The binder covers a patch of the chemotaxis protein CheW made mostly of strands, bordered by loops and a short stretch of helix. This surface mixes hydrophobic side chains with charged ones. The binder is a minibinder of 67 residues.

Target sequence: MTATSELKSASEAEAPAKGGVPLQFISFRVGQEEYAIDIMSVREIKGWTETTELPNQPEFVRGVVNLRGTIVPIFDLGCRFGLGLTKATPTHVVIIVAVNERTIGLLVDAVSDILDVQSDEIKPVPDVDRTIGSEFLAGIIAAQDGMVVLLSLQNLLSRQVIGETSAVAA

Starting binder sequence: PPKSFKDMSKEEKKEYLKEIVEEMRKKFGKNEKLVKKYGRKYLLEEFRYRSGPVKEVINLFNSLVSQ

Structure prediction before any mutation:
């Protein structure tokens, strides 16, 4: 057993590379696409459970859940991106995220991977598209299993994410 | 029925995660990068059934692989 040698190698392998800053993302599937968000924004991952619907909300606002006393709105990302209302089952996943004092849940098909990338490995999103939700895209990462699209939680949360400003009354 | 990560004690989490490390080492040997990669993928799937704090669990798993 060469534990000292392996510990040294592992530590050295994680050192920052030139030209970038190490970043971690959690990747997940929505429809046919893989997306990712900053792991620092993730509070919890849980399986899908039925929500309490709210009247007069955009279709992609699936409802709310009571998460240990906190009411958390659940966003259907597939629906937000134009794929129609997700037919959620217990195999679907809700990712609880927090950005700027807001906590929301993102309904996704499945969680896929944790990506360790350098900041200079993130490529810009091609400007040739006008797909629904393109303003929420922050970059593209070439992962081992294919391309992964990085989401901007700031942009996702700053626009009609909760219809009117439900964050006003909490 | 499996216990959620949020309901596990620190010792219960550690014991469970050590089992995952050992299972991954059986498949990938001493290749720490592959053990981490596939162990983390397995754990992400487990969160559907064992909801809880992702960052804490993943960090603990990574540290156990490095021991």
């Amino acid at each position: 057993m060469t534990a000292t040698s392996e510990l040294k190698s592992a530590s050295e392998a994680e050192a920052p590379a030139k030209g970038g800053v190490p970043l971690q993302f959690i990747s997940f599937r929505v429809g046919q696409e893989e997306y990712a968000i900053d792991i620092m924004s993730v509070r919890e991952i849980k399986g899908w459970t039925e929500t309490t619907e709210l009247p007069n909300q955009p279709e992609f606002v699936r409802g709310v859940v009571n998460l240990r006393g906190t009411i958390v709105p659940i966003f259907d990302l597939g629906c937000r991106f134009g794929l129609g209302l997700t037919k959620a089952t217990p195999t679907h996943v809700v990712i609880i995220v927090a950005v700027n004092e807001r906590t929301i849940g993102l309904l996704v098909d499945a969680v896929s991977d944790i990506l360790d990338v350098q900041s200079d490995e993130i490529k810009p999103v091609p400007d040739v598209d006008r797909t629904i939700g393109s303003e929420f895209l922050a970059g593209i990462i070439a992962a081992q299993d294919g391309m992964v699209v990085l989401l901007s939680l700031q942009n996702l949360l700053s626009r009609q994410v909760i219809g009117e400003t439900s964050a006003v009354a909490a | 029925p499996p216990k959620s990560f949020k309901d596990m004690s620190k010792e219960e989490k550690k014991e469970y995660l050590k089992e995952i490390v050992e299972e991954m080492r059986k498949k990938f040997g001493k290749n720490e990068k592959l053990v981490k990669k596939y162990g983390r993928k397995y754990l992400l799937e487990e969160f559907r059934y064992r909801s809880g704090p992702v960052k804490e669990v993943i960090n603990l798993f990574n540290s156990l692989v490095s021991q």

All structures and outcomes here are computed predictions, untested by experiment. Each candidate mutates the parent sequence, meaning the best binder so far.

## Candidate 1: K6W+V54W

Is the K6W+V54W variant worse at binding the target than the parent sequence?

Prediction: Yes, it is far worse. In the parent, Val54 on helix 3 rests against the target's Val42, Glu44 and Ile45, while the binder's Lys6 lies in a loop near the similarly charged target Arg68. The mutant cannot be placed reliably on CheW. Tryptophan may be too bulky for the valine's space, though either mutation could contribute.

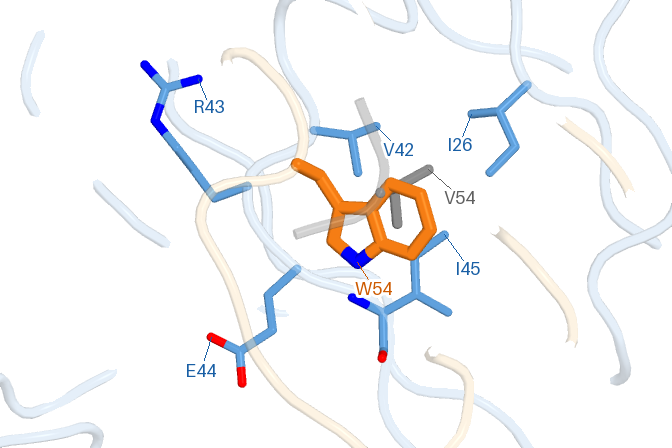
V54W beside target Val42, Glu44 and Ile45, with the old side chain gray, the new one orange and target residues blue. Dashes in these pictures mark polar contacts in a single prediction; the text goes by what most predictions agree on, which may be fewer bonds.

## Candidate 2: R48N+V54K

If R48N+V54K were adopted, would it be worth keeping for binding purposes?

Prediction: No, binding declines sharply. The parent's Arg48, on helix 2, lies against target Val93. Asparagine shortens that reach, and lysine at binder position 54 brings a charge toward hydrophobic side chains. Either might explain why no dependable bound arrangement emerges.

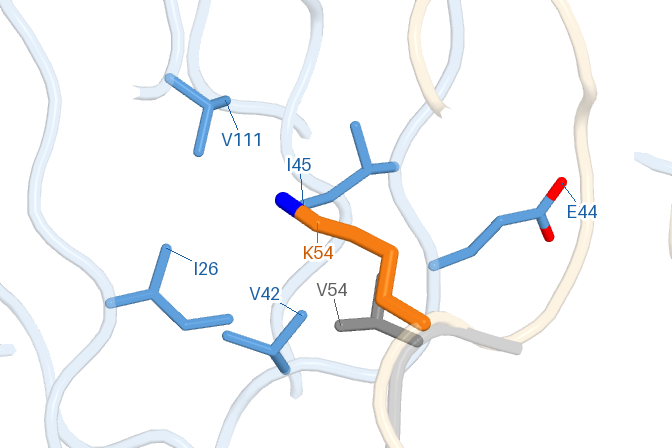
V54K, overlaid on the parent's pose, with target Val42, Glu44 and Ile45.

## Candidate 3: K30Y+V54H

Suppose someone swapped in K30Y+V54H. Would that be an upgrade for binding?

Prediction: No, a large downgrade. The binder's placement becomes uncertain. Its loop residue Lys30 has no consistent target contact to lose, so suspicion falls on replacing the compact Val54 with a larger, more polar ring, although that mutation is not tested alone.

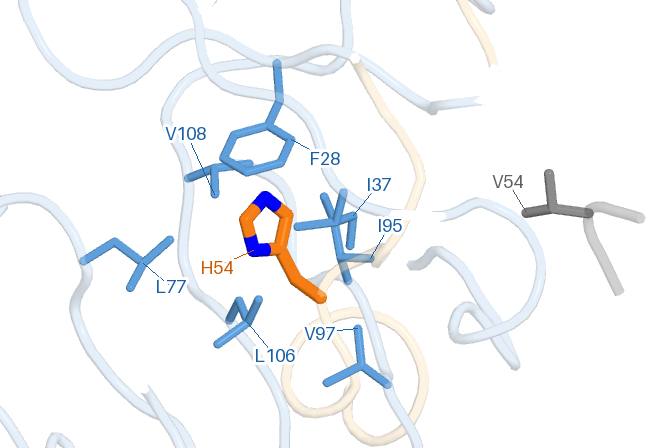
V54H, superimposed on the parent's pose, with target Phe28, Ile37, Leu77 and Ile95.

## Candidate 4: K55R

Weaker or stronger: the binder with K55R?

Prediction: Stronger. On binder helix 3, Lys55 leans on target Met40. Arginine keeps that contact, extends it to target Ile39, and hydrogen-bonds to the target backbone at Ile39 and Val42. Its broad guanidinium group suits backbone carbonyls, which apparently outweighs bringing a positive charge near target Arg43. K55R joins the parent sequence.

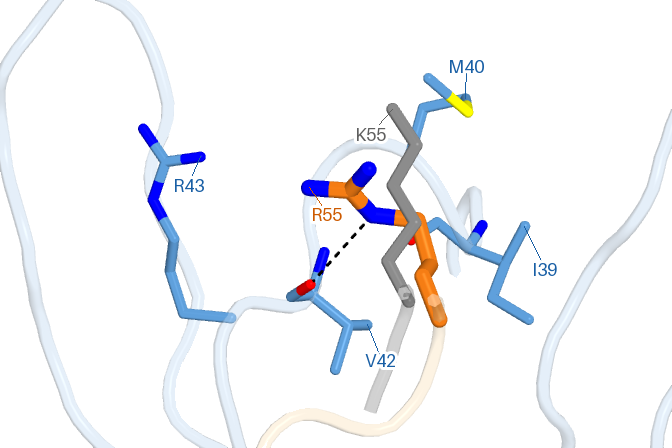
K55R with target Ile39, Met40, Val42 and Arg43.

## Candidate 5: S51D+G52S

Does the S51D+G52S variant bind the target less well than the parent sequence?

Prediction: Yes, it is worse. Both mutations lie in the loop between binder helices 2 and 3. Ser51 contacts target Lys46, whereas aspartate sits near the like charge of target Glu44. Binder Gly52 shares a backbone hydrogen bond with target Ile45, whereas serine only grazes target Arg43 and Glu44. Binder Arg55 also loses its bond to target Val42. Repulsion and a disturbed loop are both plausible causes.

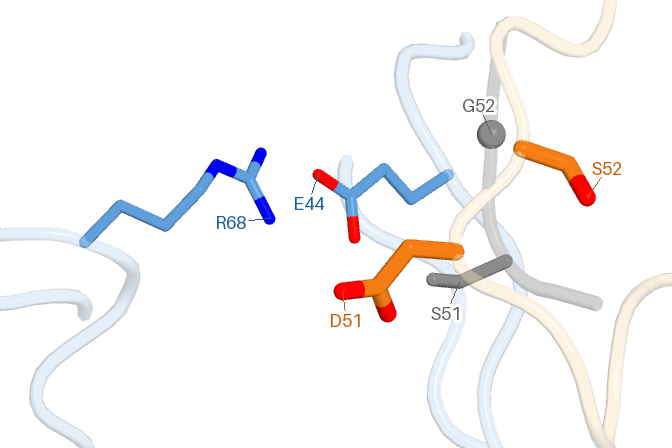
S51D+G52S, with the parent overlaid on the new pose, beside target Glu44 and Arg68.

## Candidate 6: K37Y+G52R

Would K37Y+G52R be worth keeping for the sake of binding?

Prediction: No, binding falls steeply. In the parent, Lys37 on helix 2 hydrogen-bonds to target Gln144, and Gly52 pairs with the backbone of target Ile45. The mutant has no trustworthy docked position. Glycine allows turns and close approaches that arginine may prevent, but losing the lysine could matter too.

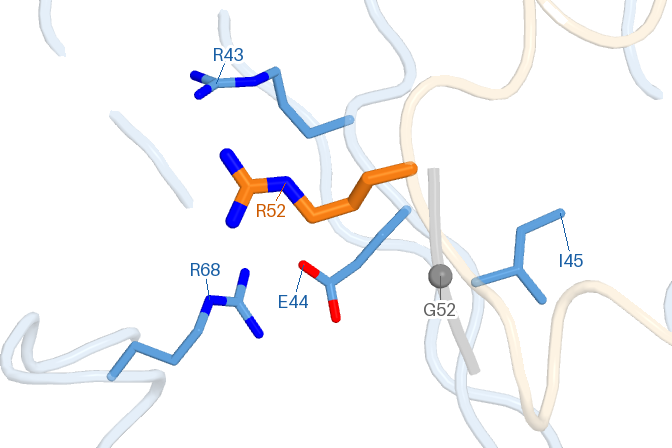
G52R with target Arg43, Glu44, Ile45 and Arg68.

## Candidate 7: P53Y

Suppose P53Y were swapped in. Would that upgrade binding?

Prediction: Yes, an upgrade. The binder's loop residue Pro53 merely brushes target Arg43. Tyrosine lies against target Glu44 and hydrogen-bonds to target Arg68. Binder Val54 gains a backbone hydrogen bond with target Arg43, whose charge is no longer close to binder Arg55. The benefit may come from both a longer side chain and a backbone freed of proline's constraint. P53Y is carried forward.

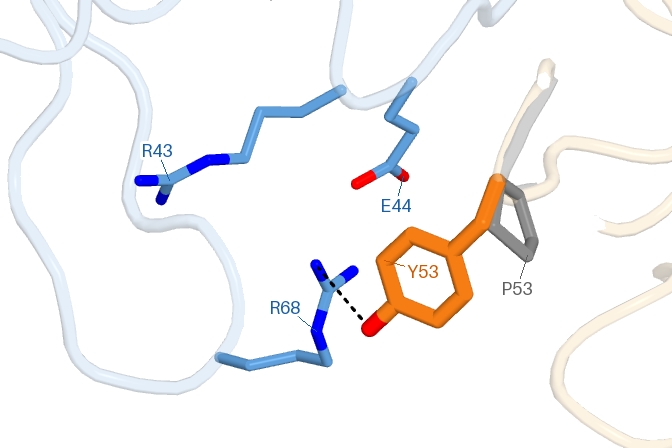
P53Y with target Arg43, Glu44 and Arg68.

## Candidate 8: K41Y+G52A

Weaker or stronger: the binder with K41Y+G52A?

Prediction: Much weaker. Lys41 on binder helix 2 forms a salt bridge with target Asp113, which neutral tyrosine cannot reproduce. Alanine adds a methyl group where binder Gly52 meets the backbone of target Ile45. With no reliable complex to inspect, lost charge and possible crowding cannot be told apart.

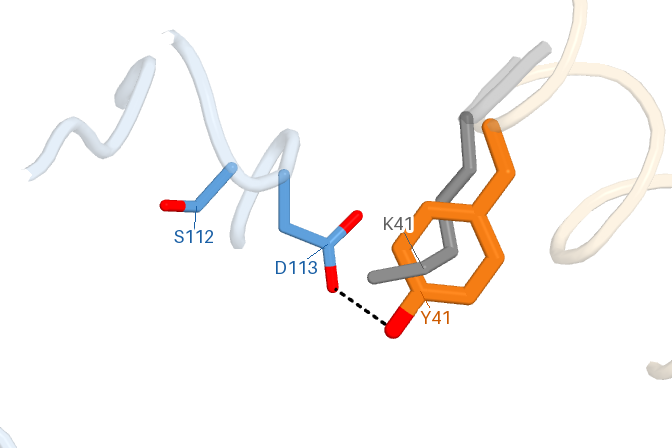
K41Y with target Ser112 and Asp113.

## Candidate 9: R48A

Is the R48A variant worse at binding CheW than the parent sequence?

Prediction: Yes, much worse. Binder Arg48 now lies along target Thr91 and Val93 and hydrogen-bonds to the Thr91 backbone. Alanine retains only the backbone pairing with target Gly47. Elsewhere, binder Lys41 loses its salt bridge, and binder Tyr53 and Val54 lose their hydrogen bonds. Since this mutation stands alone, it suggests that the long arginine steadies the wider interface.

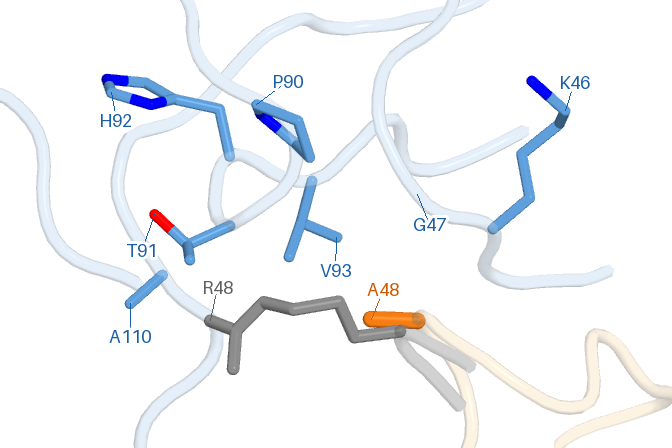
R48A with target Gly47, Pro90, Thr91 and Val93.

## Candidate 10: R48E+V54A

If R48E+V54A were adopted, would binding benefit?

Prediction: No, binding declines greatly. Glutamate cannot donate the hydrogen bond that binder Arg48 gives to target Thr91, and alanine offers less surface than binder Val54 to target Val42, Glu44 and Ile45. Both losses could contribute to the lack of a convincing bound position.

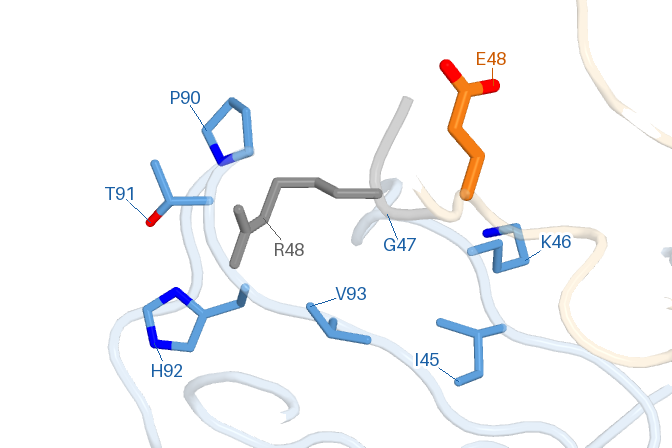
R48E, overlaid on the parent's pose, with target Gly47, Thr91 and Val93.

## Candidate 11: K6R+R48D

Suppose someone introduced K6R+R48D. Would that be a step up for binding?

Prediction: No, a major step down. Like the lysine it replaces, binder Arg6 touches the positively charged target Arg68, and it adds a salt bridge to target Glu44. Binder Asp48, however, scarcely reaches the arginine's partners, target Gly47, Thr91 and Val93. Binder Val54 also loses its backbone bond to target Arg43. The new salt bridge seems unable to offset losing Arg48.

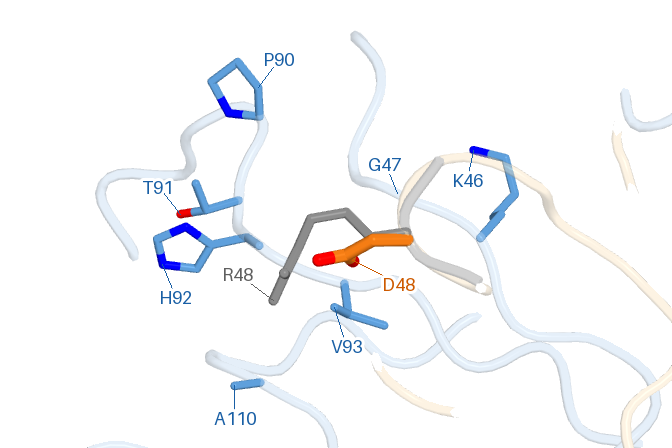
R48D with target Gly47, Thr91 and Val93.

## Candidate 12: S51N+R55W

Weaker or stronger: the binder carrying S51N+R55W?

Prediction: Far weaker. Binder Trp55 still covers target Ile39 and Met40 but lacks arginine's hydrogen bond to the Ile39 backbone. Binder Asn51 trades serine's packing against target Lys46 for glancing contacts. Binder Tyr53 and Val54 gain some packing, yet hydrogen bonds to target Ile45, Gly47 and Arg68 disappear. Extra packing appears a poor substitute for these polar interactions.

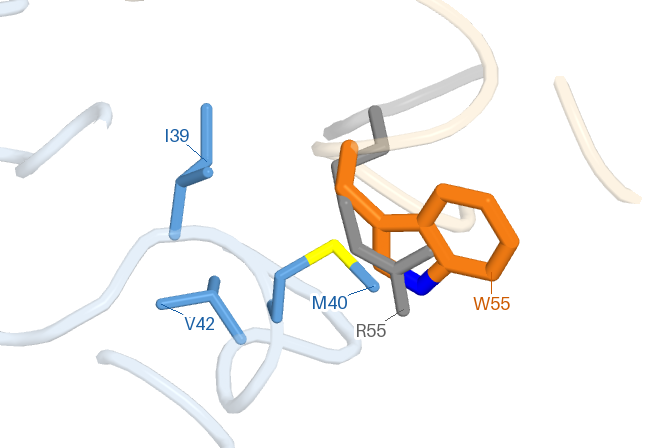
R55W with target Ile39, Met40 and Val42.

## Candidate 13: K6F+K41R

Is the K6F+K41R variant a poorer binder than the parent sequence?

Prediction: No, it is better. Binder Phe6 rests against target Glu44 and Arg68 without lysine's positive charge beside that arginine. Binder Arg41 keeps the salt bridge to target Asp113 and also bridges to target Asp145. Either mutation may supply the gain. It comes despite lost hydrogen bonds from binder Arg48 to target Thr91 and binder Gly52 to target Ile45, and lost packing of binder Ser51 against target Lys46. Both mutations enter the parent sequence.

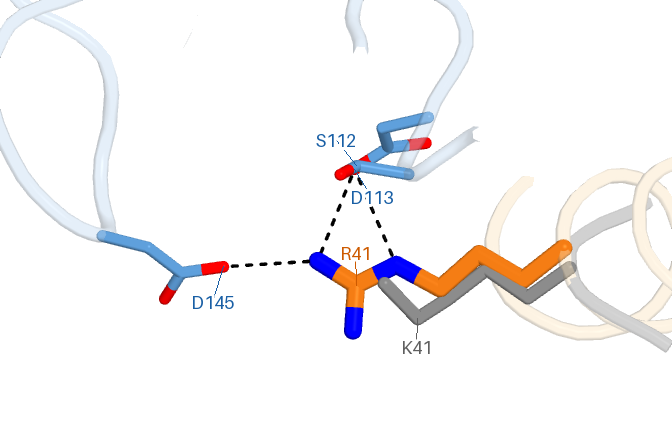
K41R with target Ser112, Asp113 and Asp145.

## Candidate 14: F47L+S51G

If F47L+S51G were adopted, would it be worth keeping?

Prediction: Yes, binding improves with it. On binder helix 2, Leu47 contacts target Ile45 just as phenylalanine does. Binder Ser51 only skims target Glu44, and glycine makes no lasting contact, so the mutated residues' own contacts do not explain the result. Smaller residues may let their neighbors settle: binder Arg48 now meets target Ile45, Val54 meets target Ile39, and Arg55 bonds to the backbone of target Val42. Both mutations are retained.

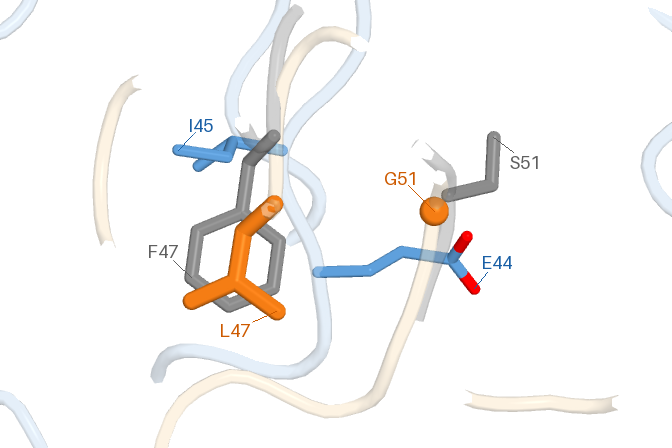
F47L+S51G with target Glu44 and Ile45.

## Candidate 15: R48A+S63E

Suppose someone swapped in R48A+S63E. Would binding get an upgrade?

Prediction: No, a downgrade. Binder Ala48 touches target Val93 and pairs with the backbone of target Gly47, but gives up arginine's packing against target Ile45 and Thr91 and its hydrogen bonds to target Pro90 and Thr91. Binder Tyr53 regains its bond to target Arg68, while binder Arg40 loses its bond to target Ile114. Position 63, on binder helix 3, has no persistent target contact before or after, making R48A the likelier cause.

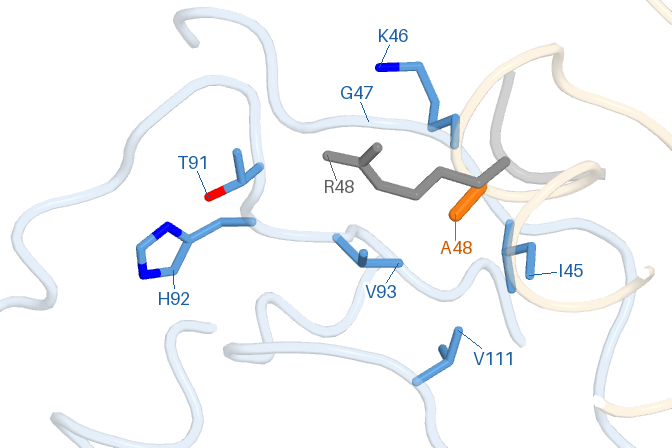
R48A with target Ile45, Gly47, Thr91 and Val93.

## Candidate 16: R40L+L47Q

Weaker or stronger: the binder with R40L+L47Q?

Prediction: Weaker. Arg40 on binder helix 2 lies against target Ile114, hydrogen-bonds to its backbone and forms a salt bridge with target Asp116. Leucine preserves only the packing. The binder's polar Gln47 hardly touches target Ile45, and binder Arg41 and Arg48 lose some packing too. Each mutation removes a good chemical match, so both may be responsible.

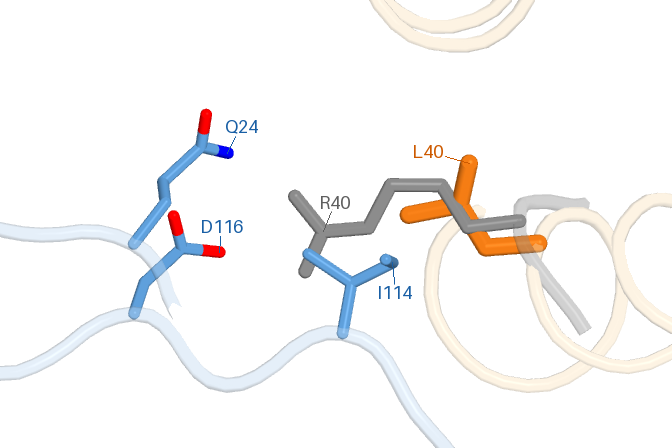
R40L with target Gln24, Ile114 and Asp116.

## Candidate 17: L47Y+R55Y

Is the L47Y+R55Y variant worse at binding the target than the parent sequence?

Prediction: Yes, far worse. Binder Tyr47 stays against target Ile45, and binder Tyr55 against target Ile39 and Met40, but arginine's hydrogen bonds to the target backbone at Ile39, Met40 and Val42 vanish. Binder Ile58 gains contact with target Ile39, while binder Arg40 loses its bond to target Ile114 and binder Arg48 leaves target Ile45. As with tryptophan, a ring at position 55 seems unable to replace arginine, though L47Y may share the blame.

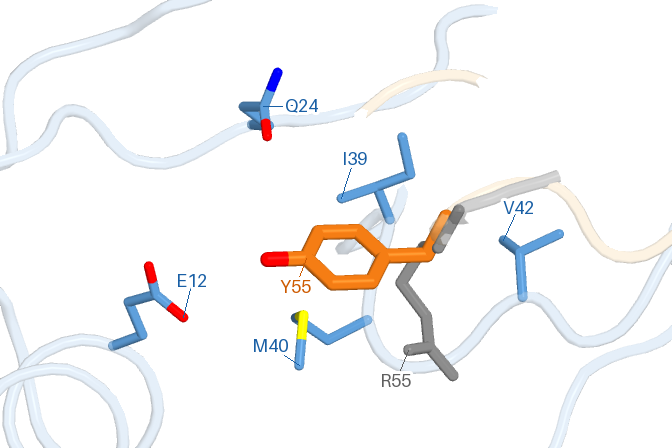
R55Y with target Ile39, Met40 and Val42.

## What CheW wants from a binder

The best design is candidate 14, which carries K6F+K41R+F47L+S51G+P53Y+K55R and is predicted to bind far better than the starting sequence.

Final binder sequence: PPKSFFDMSKEEKKEYLKEIVEEMRKKFGKNEKLVKKYGRRYLLEELRYRGGYVREVINLFNSLVSQ

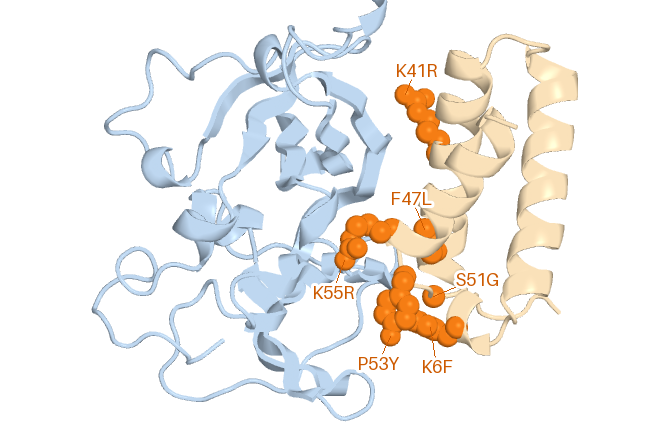
The final complex, with the target pale blue, the binder pale orange and side chains that differ from the start shown as orange spheres.

The predictions favor a center of medium-sized hydrophobic side chains. Binder Leu47 meets target Ile45, and binder Val54 fits among target Ile39, Val42, Glu44 and Ile45. Binder Leu44 and Ile58 both contact target Ile114, though neither is tested by mutation.

Around this center they favor arginines. Binder Arg48 reaches the target backbone at Pro90 and Thr91, and binder Arg55 reaches it at Ile39, Met40 and Val42. Single mutations support both choices. Binder Arg40 pairs with target Asp116, and binder Arg41 with target Asp113 and Asp145.

In the binder's loops, the favored residues are an uncharged Phe6 beside target Arg68, glycines at 51 and 52, and tyrosine over proline at 53, although the tyrosine's hydrogen bond does not persist in the final model.

The predictions argue against short or acidic residues at binder position 48, aromatic rings at 55, and replacing Gly52 or Val54. They also caution against removing the positive charge at 40 or 41, or putting glutamine at 47. Apart from R48A, these warnings rest on paired mutations, so each position's share of the effect remains an inference.